Client: What is the starting design, and how does it sit on its target?

Consultant: It is a 75-residue helical minibinder against a DUF7768 domain-containing protein from Eubacteriales.

The target sequence is: MKRVYICAPLSDNPNQDVIEAVRFGEYAMKECCAAPVVPHFHILMVNPKNDKETEQRKLANFSFLWMVDELWVFGDSWTDEMMEEISRAEMLKIPIKYHSDNKVKSILKKYGGILNEQCYK

The starting binder is: RELTLEEILAMARQLNRAAKTADDPDERRIARRLAKEFTRIYVAIKENGSVPPRILRRAEREYRRFYDRVLRRLQ

Modelled complex:
């Protein structure tokens, strides 16, 4: 089973970003027979208002990158952290798979990550 | 002369920063759209080896117009 690092936004809306990262992990597991590493869960282990703890989280995320078989990038809106992960994967010769905004929208619609309560009402 | 992949990524990063920090909401929106365009160009080159030259030239013109607009507003 291929191990894949989920490279996706973790920025201004951390709760929604974690939910979406889980859906990308579901896609990897259920449709691609891949074992997802979802580093977004590390946000639950730090105080996001603390700059030093945030840097430790980023280092922790990077420490798993060389242990995966592929980097899977989701979306066309790349944060600085995502761009750094992409650059590091290239340095480590880790294959990168890109998923466009259209693919992301399809994944989130199928696994329910993007539809909100406003459309329900 | 052609932009390198590193230059394309750097331009996307610069636009992404403008999207977060510009005082003008229209500038933030335009910067966000352009950042996505440069990201898509980066991916297309990585996956297909190239992009149609018209797409890259258009993106370069839009990049220049955006920063020319910013400079004029600040005067």
């Amino acid at each position: 089973m291929k191990r894949v690092y989920i490279c996706a936004p973790l920025s201004d809306n951390p709760n929604q970003d974690v939910i979406e990262a889980v859906r990308f992990g579901e896609y990897a597991m259920k449709e691609c027979c891949a074992a997802p590493v979802v580093p977004h869960f590390h946000i639950l282990m730090v105080n996001p208002k603390n700059d030093k703890e945030t840097e430790q989280r980023k280092l922790a995320n990077f420490s798993f990158l060389w242990m995966v078989d592929e980097l899977w990038v989701f979306g066309d809106s790349w944060t600085d952290e995502m761009m750094e992960e992409i650059s590091r994967a290239e340095m480590l010769k880790i294959p990168i798979k890109y998923h466009s905004d259209n693919k992301v929208k399809s994944i989130l619609k199928k696994y329910g990550g993007i539809l909100n309560e406003q459309c329900y009402k | 002369r052609e932009l390198t992949l590193e230059e394309i990524l750097a331009m996307a990063r610069q636009l992404n920063r403008a999207a977060k920090t510009a005082d003008d909401p229209d500038e933030r929106r335009i910067a966000r759209r352009l950042a996505k365009e440069f990201t898509r160009i980066y991916v297309a080159i990585k996956e297909n080896g190239s992009v149609p030259p018209r797409i890259l030239r258009r993106a370069e013109r839009e990049y220049r117009r955006f920063y020319d607009r910013v400079l004029r507003r600040l005067q």

Two binder helices meet the target around its loop residue Trp78. On the first, Leu9 rests against Trp78 and Met83, Arg13 touches Met83, Asn16 hydrogen-bonds to the Trp78 backbone, and Arg17 pairs with Asp80. On the second, Thr39, Tyr42 and Val43 surround Trp78, Val43 and Glu47 touch Tyr98, and Lys36, Arg40 and Lys46 form salt bridges among the target's Asp76, Asp101 and Glu90. All structures and binding effects here are computed estimates, untested by experiment.

Client: Each step alters the template, the best design so far. What does Asn16→Ser + Arg40→Leu do to the binder?

Consultant: It is predicted to be very damaging. Ser16 preserves the backbone hydrogen bond, but Leu40, though still against the target's Asp76, cannot form salt bridges with Asp76 and Asp101. The lost charge is the likelier cause.

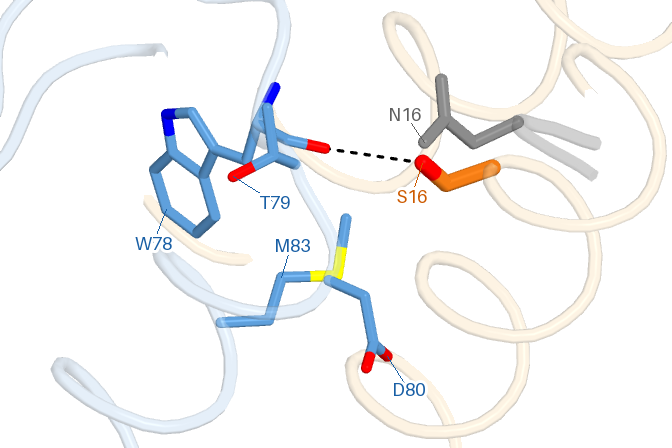
Asn16→Ser near the target's Trp78, Asp80 and Met83, with the old side chain gray, the new one orange and target residues blue. Dashes in these pictures mark polar contacts in a single prediction; the text goes by what most predictions agree on, which may be fewer bonds.

Client: And Asn16→Thr + Thr39→Ser?

Consultant: This is expected to be a stronger binder, and becomes the template. Thr16 trades the hydrogen bond for contact with the target's Met83, while Ser39 keeps Trp78 but leaves Asp76. The binder's Arg13 gains a salt bridge to Glu84, and its Glu47 slips off Tyr98. Neither replacement can be credited alone.

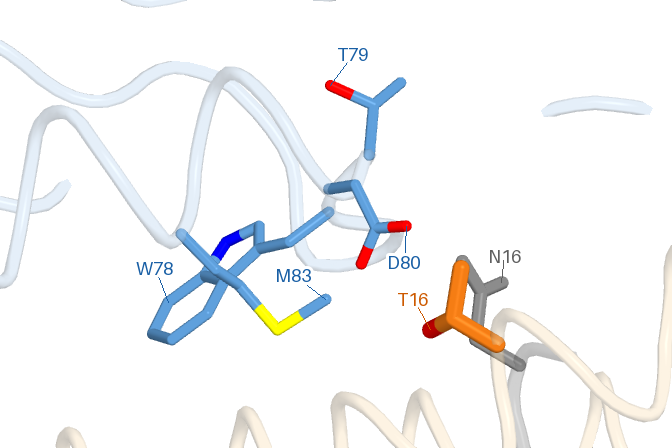
Asn16→Thr beside the target's Trp78, Thr79, Asp80 and Met83.

Client: What about Glu47→Asn?

Consultant: That is predicted to be damaging. Either side chain only grazes the target's Tyr98, so local contacts explain little, though the binder's Arg13 loses its bridge to Glu84.

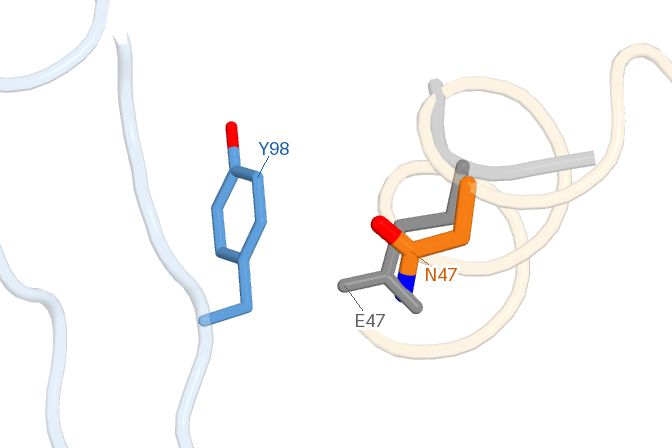
Glu47→Asn with the target's Tyr98.

Client: How does Thr16→Ile + Tyr42→Met fare?

Consultant: A much weaker binder is expected, with no reliable placement on the target. Thr16 lay against Met83 and Tyr42 against Trp78. Losing the hydroxyl of one or the aromatic ring of the other could be responsible.

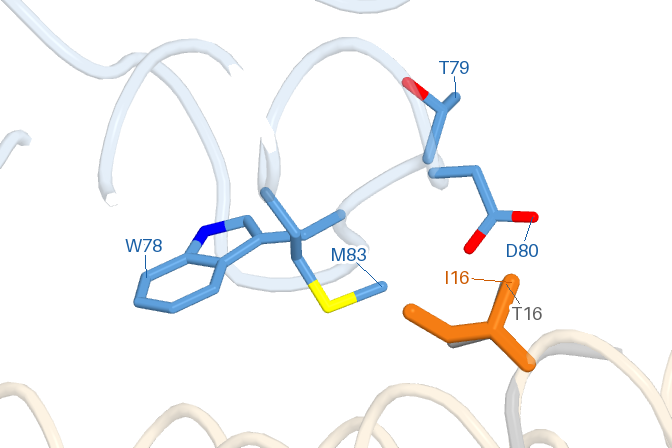
Thr16→Ile laid onto the template's pose, near the target's Trp78, Asp80 and Met83.

Client: Take Arg17→Lys + Ser39→His + Tyr42→Glu + Lys46→Tyr.

Consultant: The set is predicted to be severely damaging, and its docking is uncertain. It alters both neighbors of the target's Trp78 at binder positions 39 and 42, along with the partners of Asp80 and Glu90. Adding an acid while removing a base plausibly suits this acidic surface poorly.

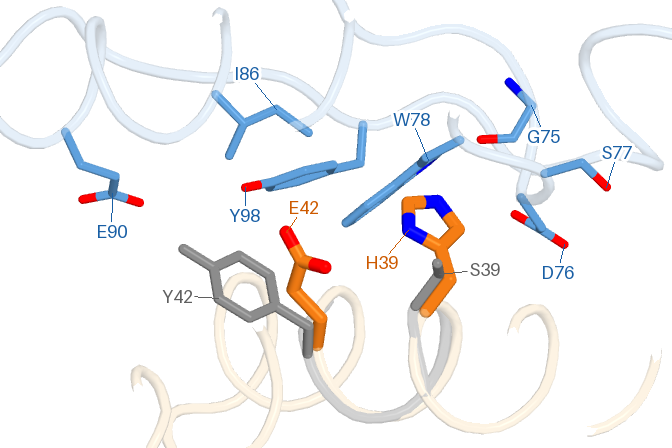
Ser39→His and Tyr42→Glu laid onto the template's pose, near the target's Asp76, Trp78, Glu90 and Tyr98.

Client: What happens with Arg17→Met + Lys36→Arg?

Consultant: It is expected to be a far weaker binder. Uncharged Met17 loses the target's Asp80. Arg36 still touches Asp76 but no longer bridges to Asp101, suggesting that geometry matters as well as charge.

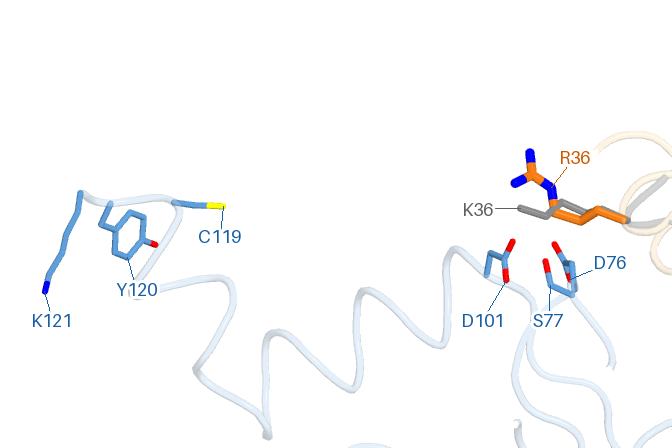
Lys36→Arg with the target's Asp76, Ser77 and Asp101.

Client: And Arg17→Lys + Ser39→Tyr?

Consultant: The pair is predicted to be highly damaging, leaving no dependable pose. A large ring replacing serine may crowd the target's Trp78, but lysine may also serve Asp80 less well than arginine does.

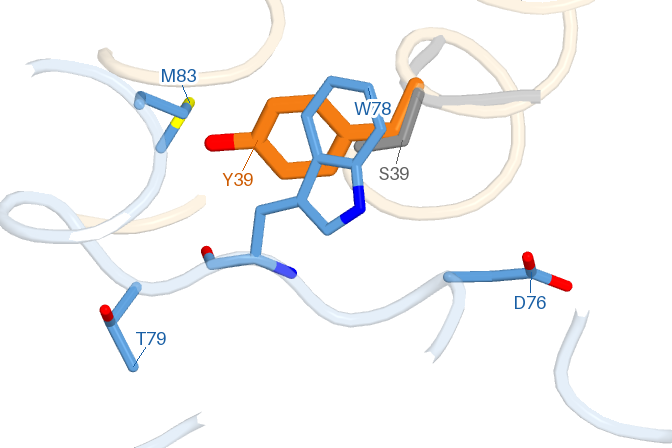
Ser39→Tyr laid onto the template's pose, near the target's Asp76, Trp78 and Met83.

Client: What does Thr16→Trp do?

Consultant: A weaker binder is expected. Trp16 reaches the target's Ser77 and Trp78 as well as Met83, and the binder's Glu47 regains Tyr98. However, its Leu9 leaves Met83 and its Lys36 leaves Asp76, so the bulk may displace useful neighbors.

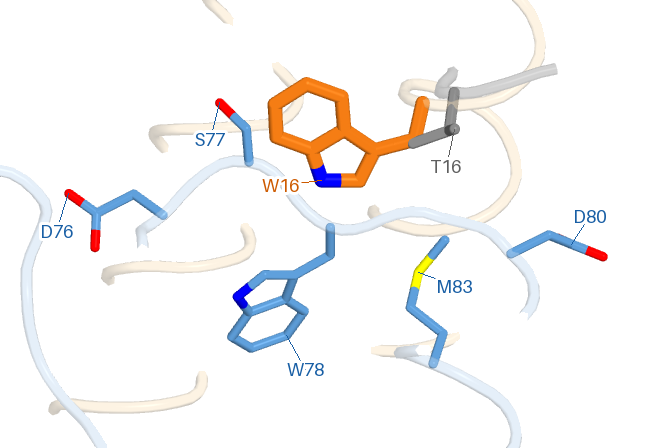
Thr16→Trp among the target's Ser77, Trp78, Asp80 and Met83.

Client: How about Ala12→Leu + Val43→Leu?

Consultant: This is predicted to be very damaging, with no trustworthy bound arrangement. Ala12 only brushed the target's Met83, while Val43 fitted against Trp78 and Tyr98. One or both sites may lack room for leucine.

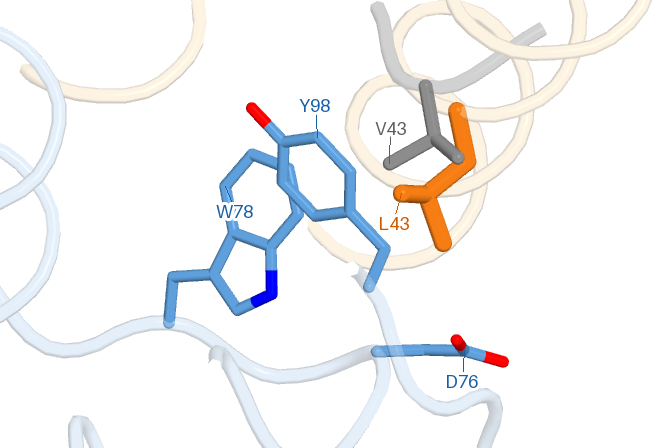
Val43→Leu near the target's Asp76, Trp78 and Tyr98.

Client: And Leu9→Trp?

Consultant: It is predicted to be advantageous and is carried forward. Trp9 retains the target's Trp78 and Met83 and extends to Ile86, while the binder's Thr16 picks up Thr79. The larger ring probably covers this hydrophobic patch more fully.

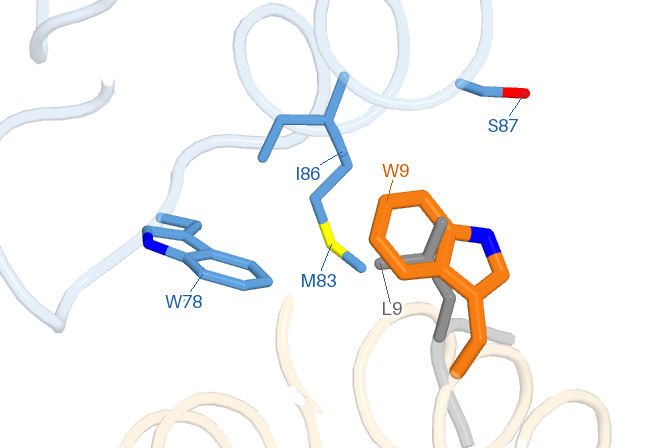
Leu9→Trp with the target's Trp78, Met83, Ile86 and Ser87.

Client: What comes of Pro52→Asp?

Consultant: It is predicted to be tolerated, with essentially no change, so the template stays. Neither residue in this binder loop holds a contact with the target. Elsewhere, the binder's Glu47 gains Tyr98 and its Thr16 loses Met83.

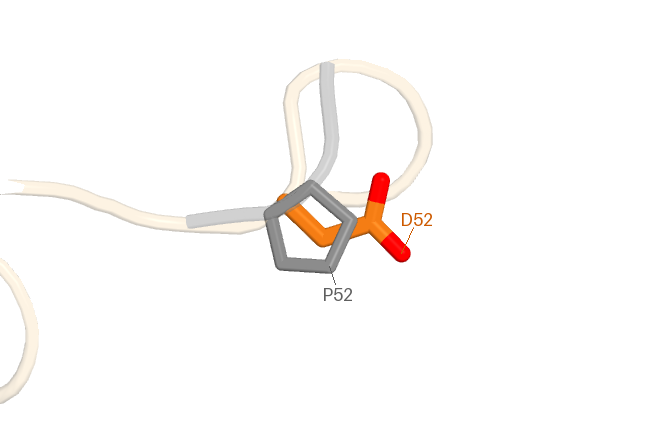
Pro52→Asp, with no target residue close enough to draw.

Client: Consider Trp9→Tyr + Ala12→Gly + Arg17→Val + Glu47→Asp.

Consultant: That is expected to be a much weaker binder. Tyr9 touches the target's Met83 and hydrogen-bonds to its backbone, but gives up Trp78 and Ile86. Val17 loses the Asp80 bridge, Asp47 falls short of Tyr98, and Gly12, still grazing Met83, may loosen the helix. Their shares cannot be separated.

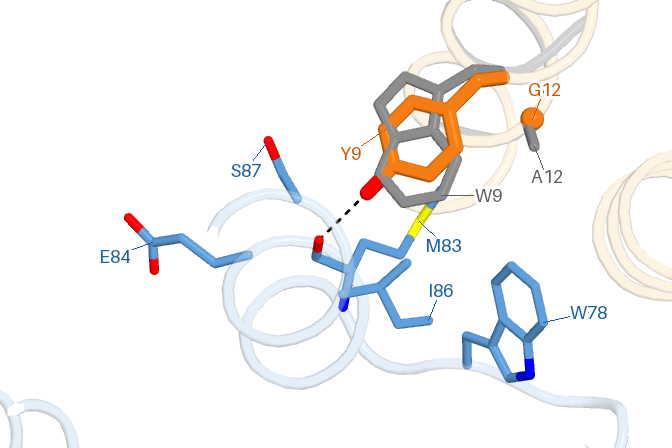
Trp9→Tyr and Ala12→Gly near the target's Trp78, Met83 and Ile86.

Client: What about Glu6→Ala + Trp9→Phe + Ala35→His + Ile55→Val?

Consultant: The combination is predicted to be advantageous and becomes the template. Phe9 leaves the target's Trp78 and lies across Met83, Ile86 and Ser87. Where Ala35 made no lasting contact, His35 meets Ser77 and Trp78 and hydrogen-bonds to the Trp78 backbone. The binder's Thr16 also bonds to that backbone, leaving Thr79 and Met83, while its Arg13 adds a hydrogen bond to the Asp80 backbone and contact with Glu84. Binder positions 6 and 55 stay clear of the target.

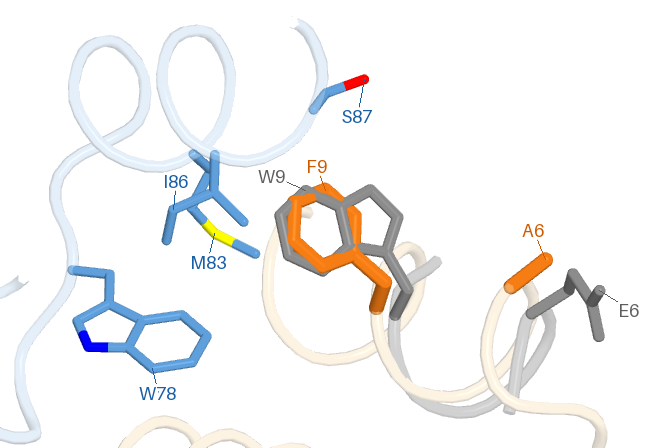
Trp9→Phe and Glu6→Ala with the target's Trp78, Met83, Ile86 and Ser87.

Client: And Phe9→Val + Glu47→Ile?

Consultant: A far weaker binder is expected, and the pose shifts. Val9 touches only the target's Trp78, while Ile47 settles against Tyr98, His99 and Ser100. The binder's Thr16 and His35 now hydrogen-bond to Asp80, but its Arg13 loses its hold there and its packing on Glu84. The new contacts apparently fail to compensate.

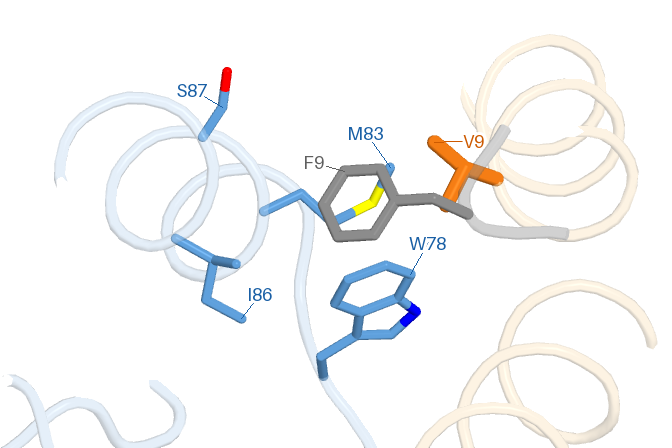
Phe9→Val near the target's Trp78, Met83, Ile86 and Ser87.

Client: How does Arg13→His + Lys46→Glu do?

Consultant: It is predicted to be damaging. His13 touches the target's Met83 and hydrogen-bonds to Asp80, but lacks arginine's salt bridges to Asp80 and Glu84. Glu46 puts a negative charge beside the target's Glu90, probably turning attraction into repulsion.

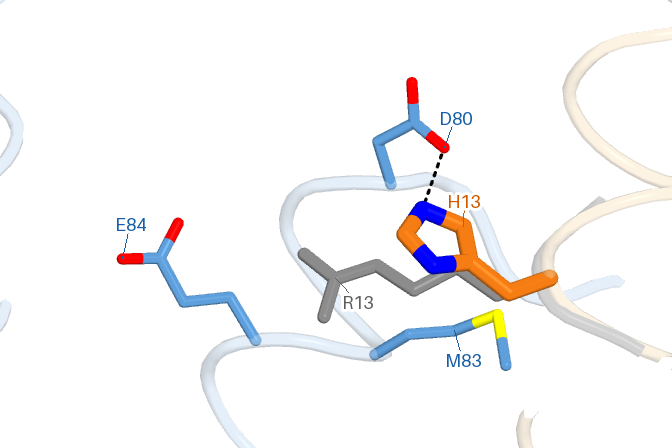
Arg13→His with the target's Asp80, Met83 and Glu84.

Client: And His35→Asn?

Consultant: This is expected to be a weaker binder. Asn35 keeps the hydrogen bond to the target's Trp78 backbone but loses the packing against Ser77 and Trp78, and the binder's Arg13 also sheds contacts. The histidine ring therefore seems to offer more than a hydrogen bond.

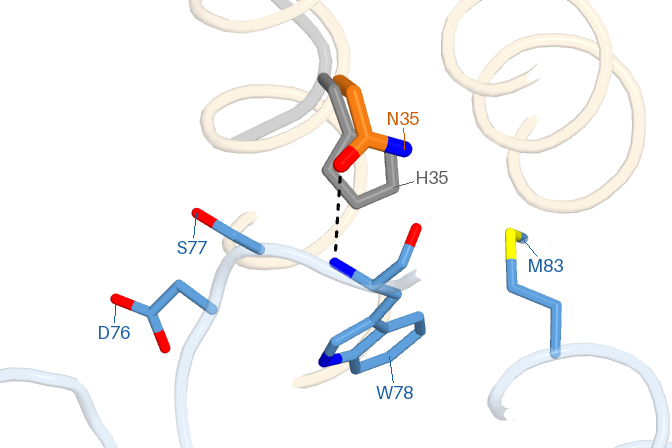
His35→Asn beside the target's Asp76, Ser77, Trp78 and Met83.

Client: Which design is best overall?

Consultant: The one carrying Glu6→Ala + Leu9→Phe + Asn16→Thr + Ala35→His + Thr39→Ser + Ile55→Val. It is expected to be a much stronger binder than the start, and its interface is modeled with confidence.

Its sequence is: RELTLAEIFAMARQLTRAAKTADDPDERRIARRLHKEFSRIYVAIKENGSVPPRVLRRAEREYRRFYDRVLRRLQ

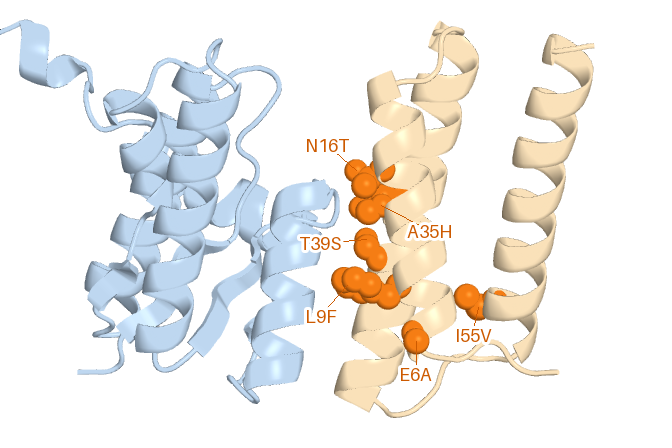
The final complex, with the target pale blue, the binder pale orange and side chains that differ from the start as orange spheres.

Client: So what does this target want from a binder?

Consultant: The predictions favor a close fit around the target's Trp78, here made by the binder's His35, small Ser39, Tyr42 and Val43, with Thr16 and His35 hydrogen-bonding to its backbone. Binder position 9 does best with a large hydrophobic ring, tryptophan or phenylalanine, reaching the target's Met83 and Ile86. The acidic rim calls for positive binder residues: Arg13 and Arg17 for Asp80, Arg13 also for Glu84, Lys36 and Arg40 for Asp101, Arg40 also for Asp76, and Lys46 for Glu90.

The predictions argue against removing or reversing those charges, shrinking position 9 to valine, or adding bulk at binder positions 12, 16, 39 and 43. Most of these warnings come from combined replacements, so they are less certain for any single position.